Biochemist: The target is a MalT-like TPR region domain-containing protein from a Pirellulaceae bacterium.

Target sequence: MADAPFDLLRAQRWFAVECNNAAWELLEKPNRTADETERMLHSAHASVHHWLAVGNELNRLRGMVLLANVYAGEGLSEGAVRYAELALALSEAAGEAQSPFDRATTLAAASRAYSLSGERENAQRFRALARQSAEKLEADDRPVFDQLCPSV

Starting nanobody, numbered sequentially: DVQLQESGGGSVQAGGSLTLSCTASGLEYGPYLSGWYRQAPGKERELIATITAFGRTNYKDSVQGRFIITRDNTGDNTKSTVTLQMNRLKPEDTAVYYCNTFNMWDGKSTWGQGTRVTVSS

The predicted pose of the binder on its target:
């Protein structure tokens, strides 16, 4: 197989980032059209696809959190739970390599996913863990986390 | 690396207006939350207004209706200008105002050096 006519590693990283940003932009949109919903989901999966090829463990963790959030944003509880549980596994393995923000948002995504699936006890447990983890955020960053994760 | 430059501070009489500006460079395209914090003498720094990359705003109750945060992303996507229009200023608004960007990807904050606002009675 011939080499790509461009720097393949750089291109994959670029698309991983651009697709992540496109998915987040659409997730913030309050009334997505059907086409925008499809583009959001495709962008989130495309981003993760590239991170699986060229990313590190934290890239993969953040990709699974993105997927959990886009599925939760569409009320797709099975997908939200699937990707939240993959994110939890990666977060557990990452330990101290992850930031407090990574841990808190992972736990928040899990709480949201379980709430959507009707798993009330798990939703409450992960909400409490997310709040506890958020206490490790810098004091100036805590209000930002509260705005990004309001159900926590 | 992201770099922030604040401007527009100064002194004004109560009831007056000021416009603060924050120019960011070195941004990645997408998910930055931009904000203004302030710190009055002897007080903790407080978040007063935020705007997402896509225009959603939030305000602290003490400034709601008087302050307006806006964002201009025209031109180069690695740069943006965030503006805080401060109306009907009160002596209690006297503080150093800090521009902040919060990278929603990794949770990292970048801070400006601060710009002083003084509101006289």
């Amino acid at each position: 197989m011939a080499d790509a006519p461009f720097d393949l590693l750089r291109a994959q990283r670029w698309f991983a980032v651009e697709c992540n940003n496109a998915a987040w932009e659409l997730l913030e949109k309050p009334n997505r059209t059907a086409d925008e919903t499809e583009r959001m989901l495709h962008s989130a999966h495309a981003s993760v696809h590239h991170w699986l090829a060229v990313g590190n463990e934290l890239n993969r963790l953040r990709g699974m959190v993105l997927l959990a959030n886009v599925y939760a944003g569409e009320g797709l509880s099975e997908g939200a739970v699937r990707y939240a549980e993959l994110a939890l596994a990666l977060s557990e393995a990452a330990g101290e390599a992850q930031s407090p923000f990574d841990r808190a948002t992972t736990l928040a995504a899990a709480s949201r996913a379980y709430s959507l699936s009707g798993e009330r006890e798990n939703a409450q447990r992960f909400r409490a863990l997310a709040r506890q983890s958020a206490e490790k955020l810098e004091a100036d960053d805590r209000p930002v986390f509260d705005q990004l994760c309001p159900s926590v | 690396d992201v770099q922030l430059q604040e401007s527009g501070g100064g002194s004004v009489q109560a009831g007056g207006s000021l416009t603060l500006s924050c120019t960011a460079s070195g941004l990645e395209y997408g998910p930055y939350l931009s904000g203004w914090y302030r710190q009055a003498p002897g007080k903790e720094r407080e978040l007063i207004a935020t705007i997402t990359a896509f225009g959603r705003t939030n305000y602290k109750d003490s400034v709601q209706g008087r302050f307006i945060i806006t964002r201009d992303n025209t031109g180069d996507n690695t740069k943006s200008t965030v503006t805080l229009q401060m109306n009907r200023l009160k002596p209690e608004d006297t503080a150093v105002y800090y521009c902040n960007t919060f990278n929603m990807w990794d949770g990292k904050s970048t801070w400006g050096q601060g710009t002083r606002v003084t509101v006289s009675s």

Structural biologist: All structures and binding changes here are computed predictions, not measurements.

Biochemist: What does F54W/G107A do? The binder's F54, in CDR2, rests against target E25 and E28, while G107 in CDR3 grazes target F101 and D141.

Structural biologist: Computed binding goes down, with no reliable pose. Both substitutions add bulk, but their effects can't be separated.

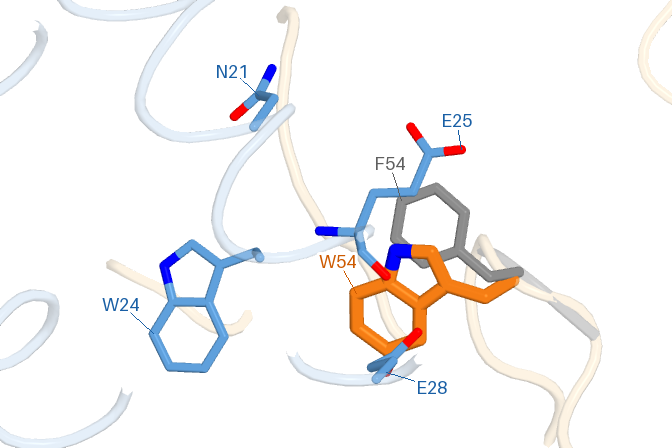
F54W on the template's pose near target W24, E25 and E28, with old side chains gray, new ones orange and target residues blue. Here and below, any dashes link polar atoms that lie close in one sampled model; a bond that most other predictions lack is treated as absent in the text.

Biochemist: And Y29D/G30D, in CDR1? Y29 has no consistent contact, and G30 brushes target N21.

Structural biologist: Predicted binding is much weaker, and the placement is uncertain. Two new carboxylates may be repelled by target E18 and E25.

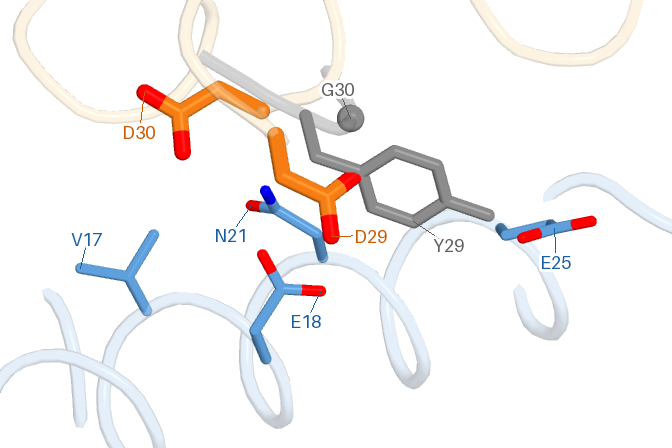
Y29D/G30D on the template's pose, near target V17, E18, N21 and E25.

Biochemist: G30Q/T52S changes that glycine along with CDR2's T52, which hydrogen-bonds to target E28.

Structural biologist: It ranks far lower and has no dependable pose. Serine keeps the hydroxyl but lacks the methyl that may orient it, though the glutamine could equally be responsible.

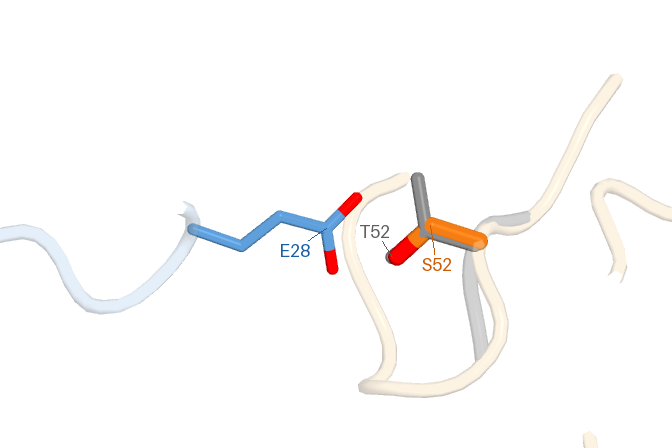
T52S on the template's pose, beside target E28.

Biochemist: What about T50Q/W105L? T50 in CDR2 hydrogen-bonds to target Q147, and W105 in CDR3 lies against target N20, W51 and R62.

Structural biologist: Computed binding drops sharply, leaving no trustworthy complex. Leucine probably can't cover the indole's broad footprint, and glutamine may overshoot threonine's hydrogen bond.

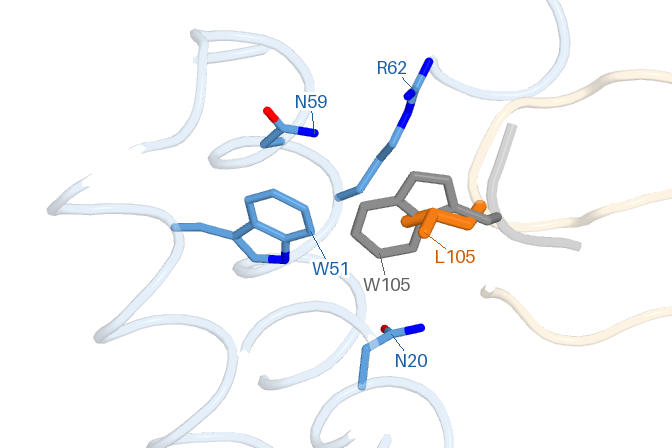
W105L on the template's pose, among target N20, W51, N59 and R62.

Biochemist: In D106N/G107R, both original CDR3 residues make only glancing contacts: D106 with target R62, S99 and F101, and G107 with F101 and D141.

Structural biologist: The pair is predicted to weaken binding greatly, and the pose is unresolved. Removing a negative charge and adding a positive one near target R62 may be unfavorable, or the loop may need glycine's flexibility.

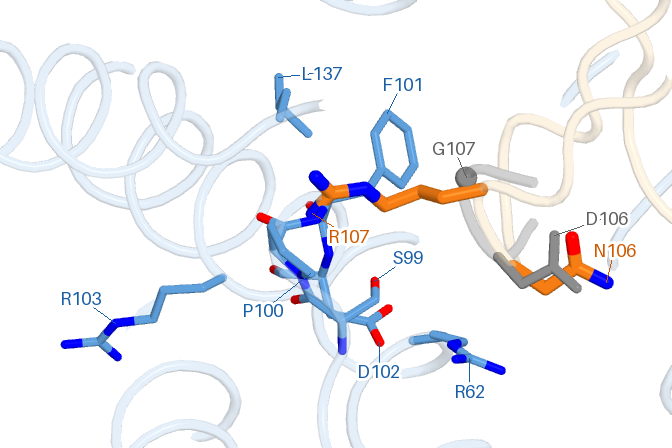
D106N/G107R on the template's pose, near target R62, S99 and F101.

Biochemist: How does E28D/F54K fare? The binder's own E28, in CDR1, skims target V17, and F54 lies over target E25 and E28.

Structural biologist: It ranks lower, without a convincing pose. Lysine would seem to suit those glutamates, but the ring's flat surface may matter more. The shortened acid could also contribute.

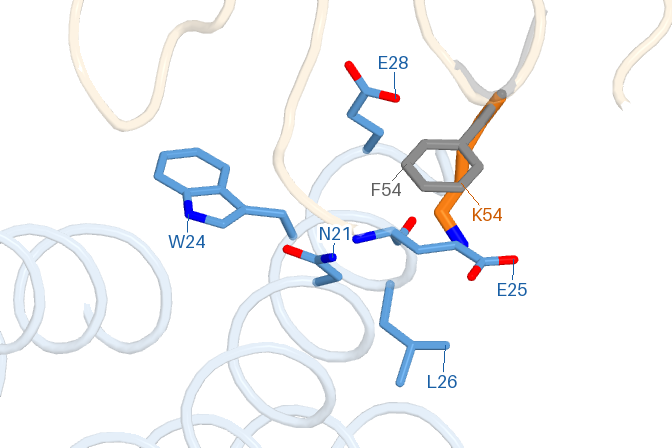
F54K on the template's pose, near target W24, E25 and E28.

Biochemist: G30L/T52N returns to the glycine near target N21 and the threonine bonded to target E28.

Structural biologist: Predicted binding is far weaker, with no settled placement. Both T52 replacements accompany a sizeable side chain at position 30, so a lost hydrogen bond and crowding in CDR1 remain competing explanations.

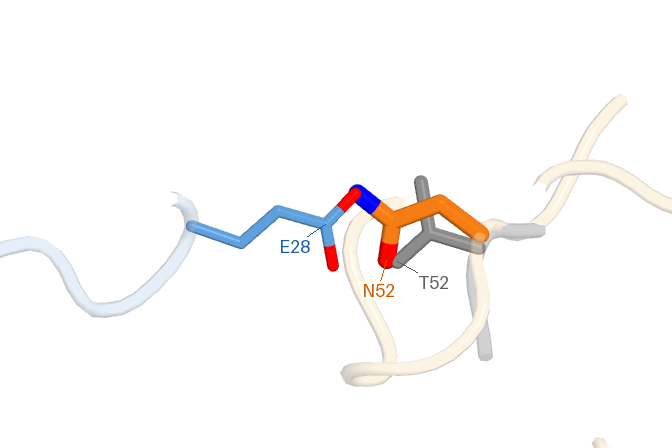
T52N on the template's pose, beside target E28.

Biochemist: What happens with Y32F/F54W? Y32 in CDR1 has no persistent contact, and F54 meets target E25 and E28.

Structural biologist: Computed binding goes up, and this variant becomes the template. F32 settles against target W24 and L148, where shedding the hydroxyl plausibly eases burial. W54 keeps the old contacts, reaches target W24 and hydrogen-bonds to target E28. Since F54W also appears in the first variant, that loss may stem from G107A, or tryptophan may need F32 alongside it.

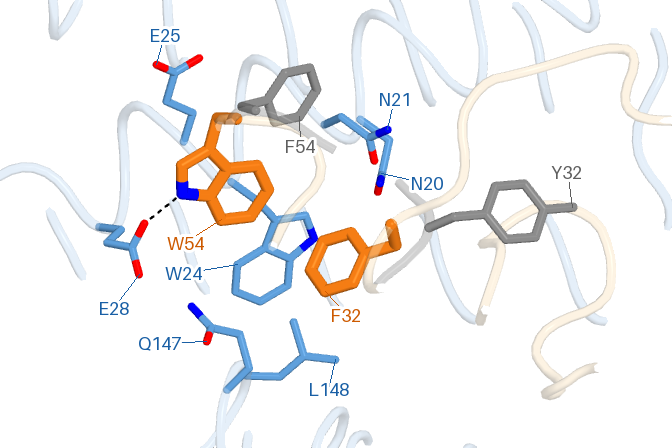
Y32F/F54W with the old binder laid onto the new pose, near target W24, E25, E28 and L148.

Biochemist: Take Y29P/S109E. In this template Y29 leans on target V17, and S109 in CDR3 hydrogen-bonds to target D141.

Structural biologist: This variant ranks much lower, and its pose is unreliable. Glutamate would face a like charge at D141, while proline removes a ring and constrains CDR1. Either could account for it.

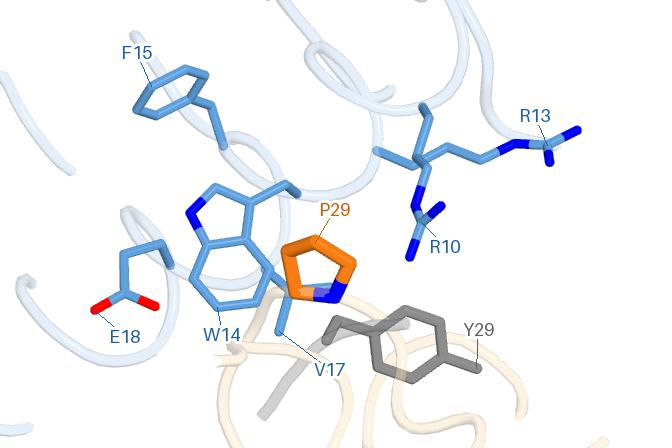
Y29P on the template's pose, near target R13, W14 and V17.

Biochemist: And Y29R/G107R? Besides Y29's contact with target V17, G107 lightly meets target R62 and F101.

Structural biologist: Computed binding falls steeply, with no credible pose. The arginines may be repelled by target R13 and R62. Every variant replacing G107 ranks lower, suggesting a need for glycine, though each carries another substitution.

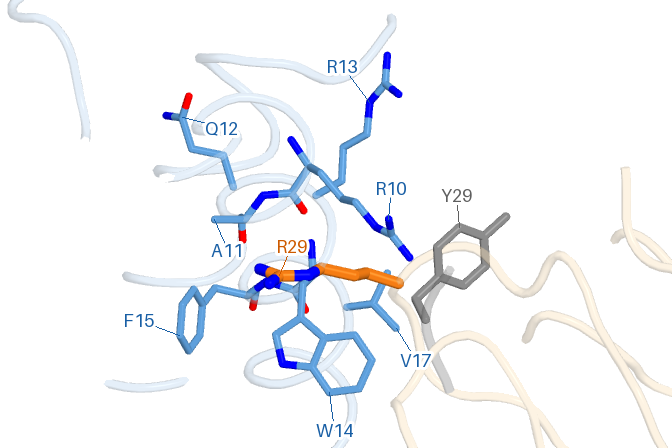
Y29R on the template's pose, near target R10, R13, W14 and V17.

Biochemist: What of G30T/S109F? G30 grazes target V17 and N21, and S109 has its hydrogen bond to target D141.

Structural biologist: Predicted binding is much stronger, making this the template. F109 nestles against target F101, D141 and V144, while T30 only brushes N21. The binder's W105 gains target V17, and its M104 loses target L148. Covering a partly hydrophobic patch probably outweighs serine's hydrogen bond, although neither substitution is isolated. Position 30 evidently tolerates something other than glycine.

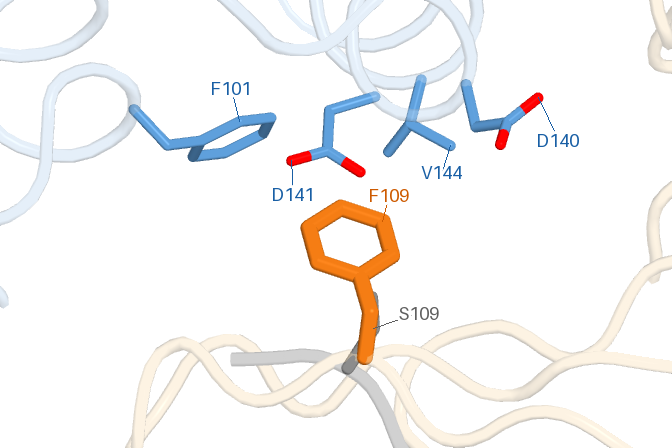
S109F among target F101, D140, D141 and V144.

Biochemist: In A53Q/M104R, CDR2's A53 just reaches target N21, and CDR3's M104 rests on target W24.

Structural biologist: The pair is predicted to strengthen binding and is carried forward. Q53 skims target E18 and N21, while R104 lies against W24 and L148. Arginine may offer a cation–π interaction with the indole plus a long aliphatic stem, but the credit can't be divided. Elsewhere, binder F102 gains target L148, W105 gains N21, and D106 forms a backbone hydrogen bond with R62. Binder F32 loses target L148, and W54 loses N21.

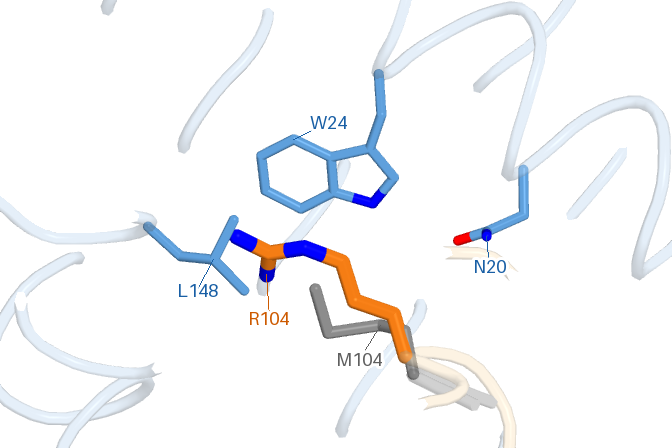
M104R beside target N20, W24 and L148.

Biochemist: How about L33V/F109L? L33 in CDR1 contacts target V144, and F109 covers target F101, D141 and V144.

Structural biologist: Computed binding goes down. L109 keeps the same partners, but V33 has no lasting contact, probably because it is too short. Binder F32 picks up target N21 and E28. In the framework, Y37 gives up target D140, hydrogen bond included, for P143, which binder L47 loses. The smaller side chains may let the nanobody shift.

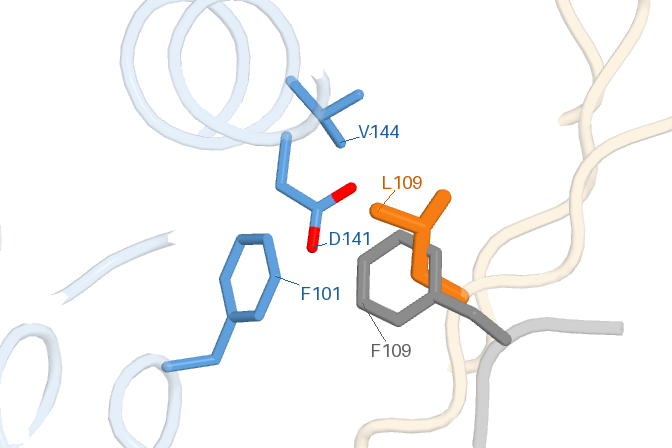
F109L among target F101, D141 and V144.

Biochemist: Consider F32L/D106T. F32 sits against target W24, and D106 has the backbone hydrogen bond with target R62.

Structural biologist: It ranks far lower, and no pose is well supported. Leucine sacrifices ring-to-ring contact, while threonine removes a negative charge near R62 and may reshape the loop.

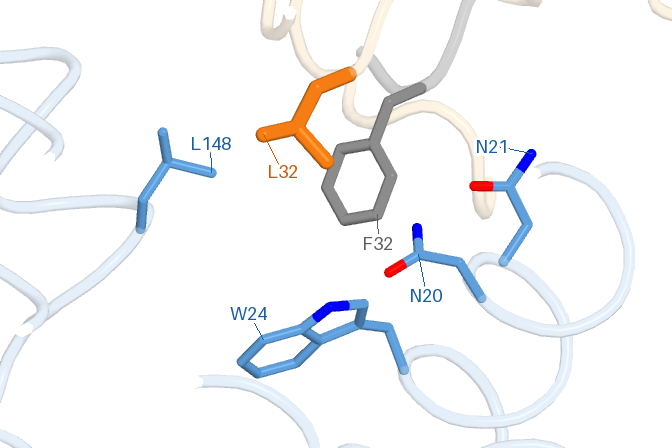
F32L on the template's pose, near target N21, W24 and L148.

Biochemist: And F32L/L33I, where F32 meets target W24 and L33 meets target V144?

Structural biologist: Predicted binding is much weaker. L32 touches target N21 and W24, and I33 trades V144 for L148. Binder N58 loses target Q147, and R104 loses L148. Both F32L variants fall far, suggesting the ring matters, and both β-branched replacements for L33 lose V144, suggesting leucine's shape fits best.

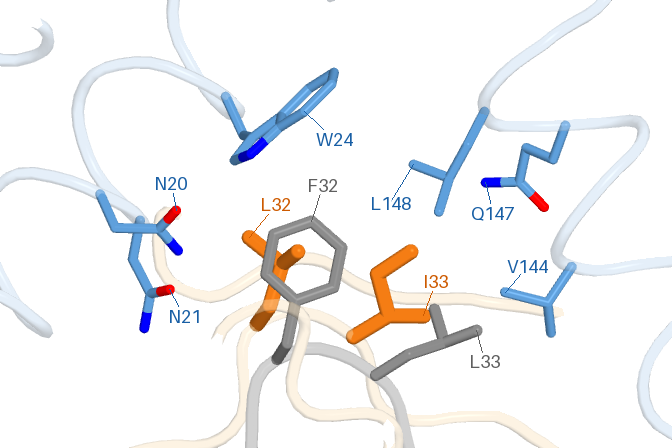
F32L/L33I near target N21, W24, V144 and L148.

Biochemist: Which design ranks highest overall?

Structural biologist: The one carrying G30T/Y32F/A53Q/F54W/M104R/S109F. It ranks far above the start, with a confidently predicted interface.

Its sequence: DVQLQESGGGSVQAGGSLTLSCTASGLEYTPFLSGWYRQAPGKERELIATITQWGRTNYKDSVQGRFIITRDNTGDNTKSTVTLQMNRLKPEDTAVYYCNTFNRWDGKFTWGQGTRVTVSS

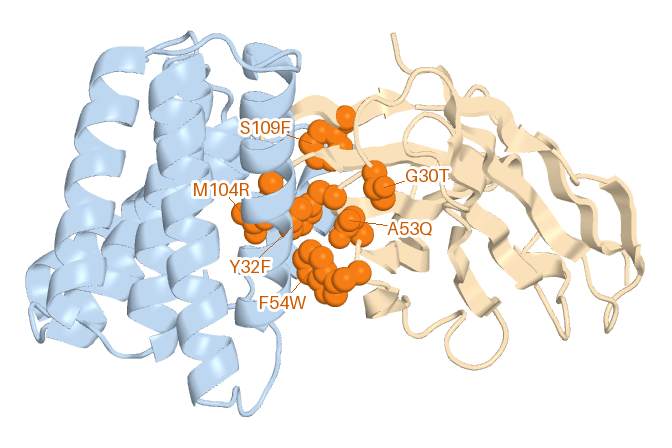
The final complex, with the target pale blue, the binder pale orange and side chains differing from the start as orange spheres.

Biochemist: So what does this target want from a binder?

Structural biologist: The predictions favor broad side chains covering its helices. Target W24 is met by binder F32, W54 and R104. The patch formed by target F101, V144 and L148 takes hydrophobic residues: L33, F102 and F109. Binder Y29 covers target W14 and V17, while W105 spans V17 and N21 and makes backbone hydrogen bonds with N59 and R62.

Polar contacts complete the interface. Binder R45 and R56 form salt bridges with target D140 and E28, respectively. Binder Y37 hydrogen-bonds to the backbone of target D140, T50 to Q147, and D106 to R62.

The predictions disfavor swapping the rings at binder positions 29, 32, 54, 105 and 109 for nonaromatic residues, β-branching at 33, acids at 30 or 109, and replacing T52, D106 or G107. Because every variant pairs two substitutions, each single-position preference remains an inference.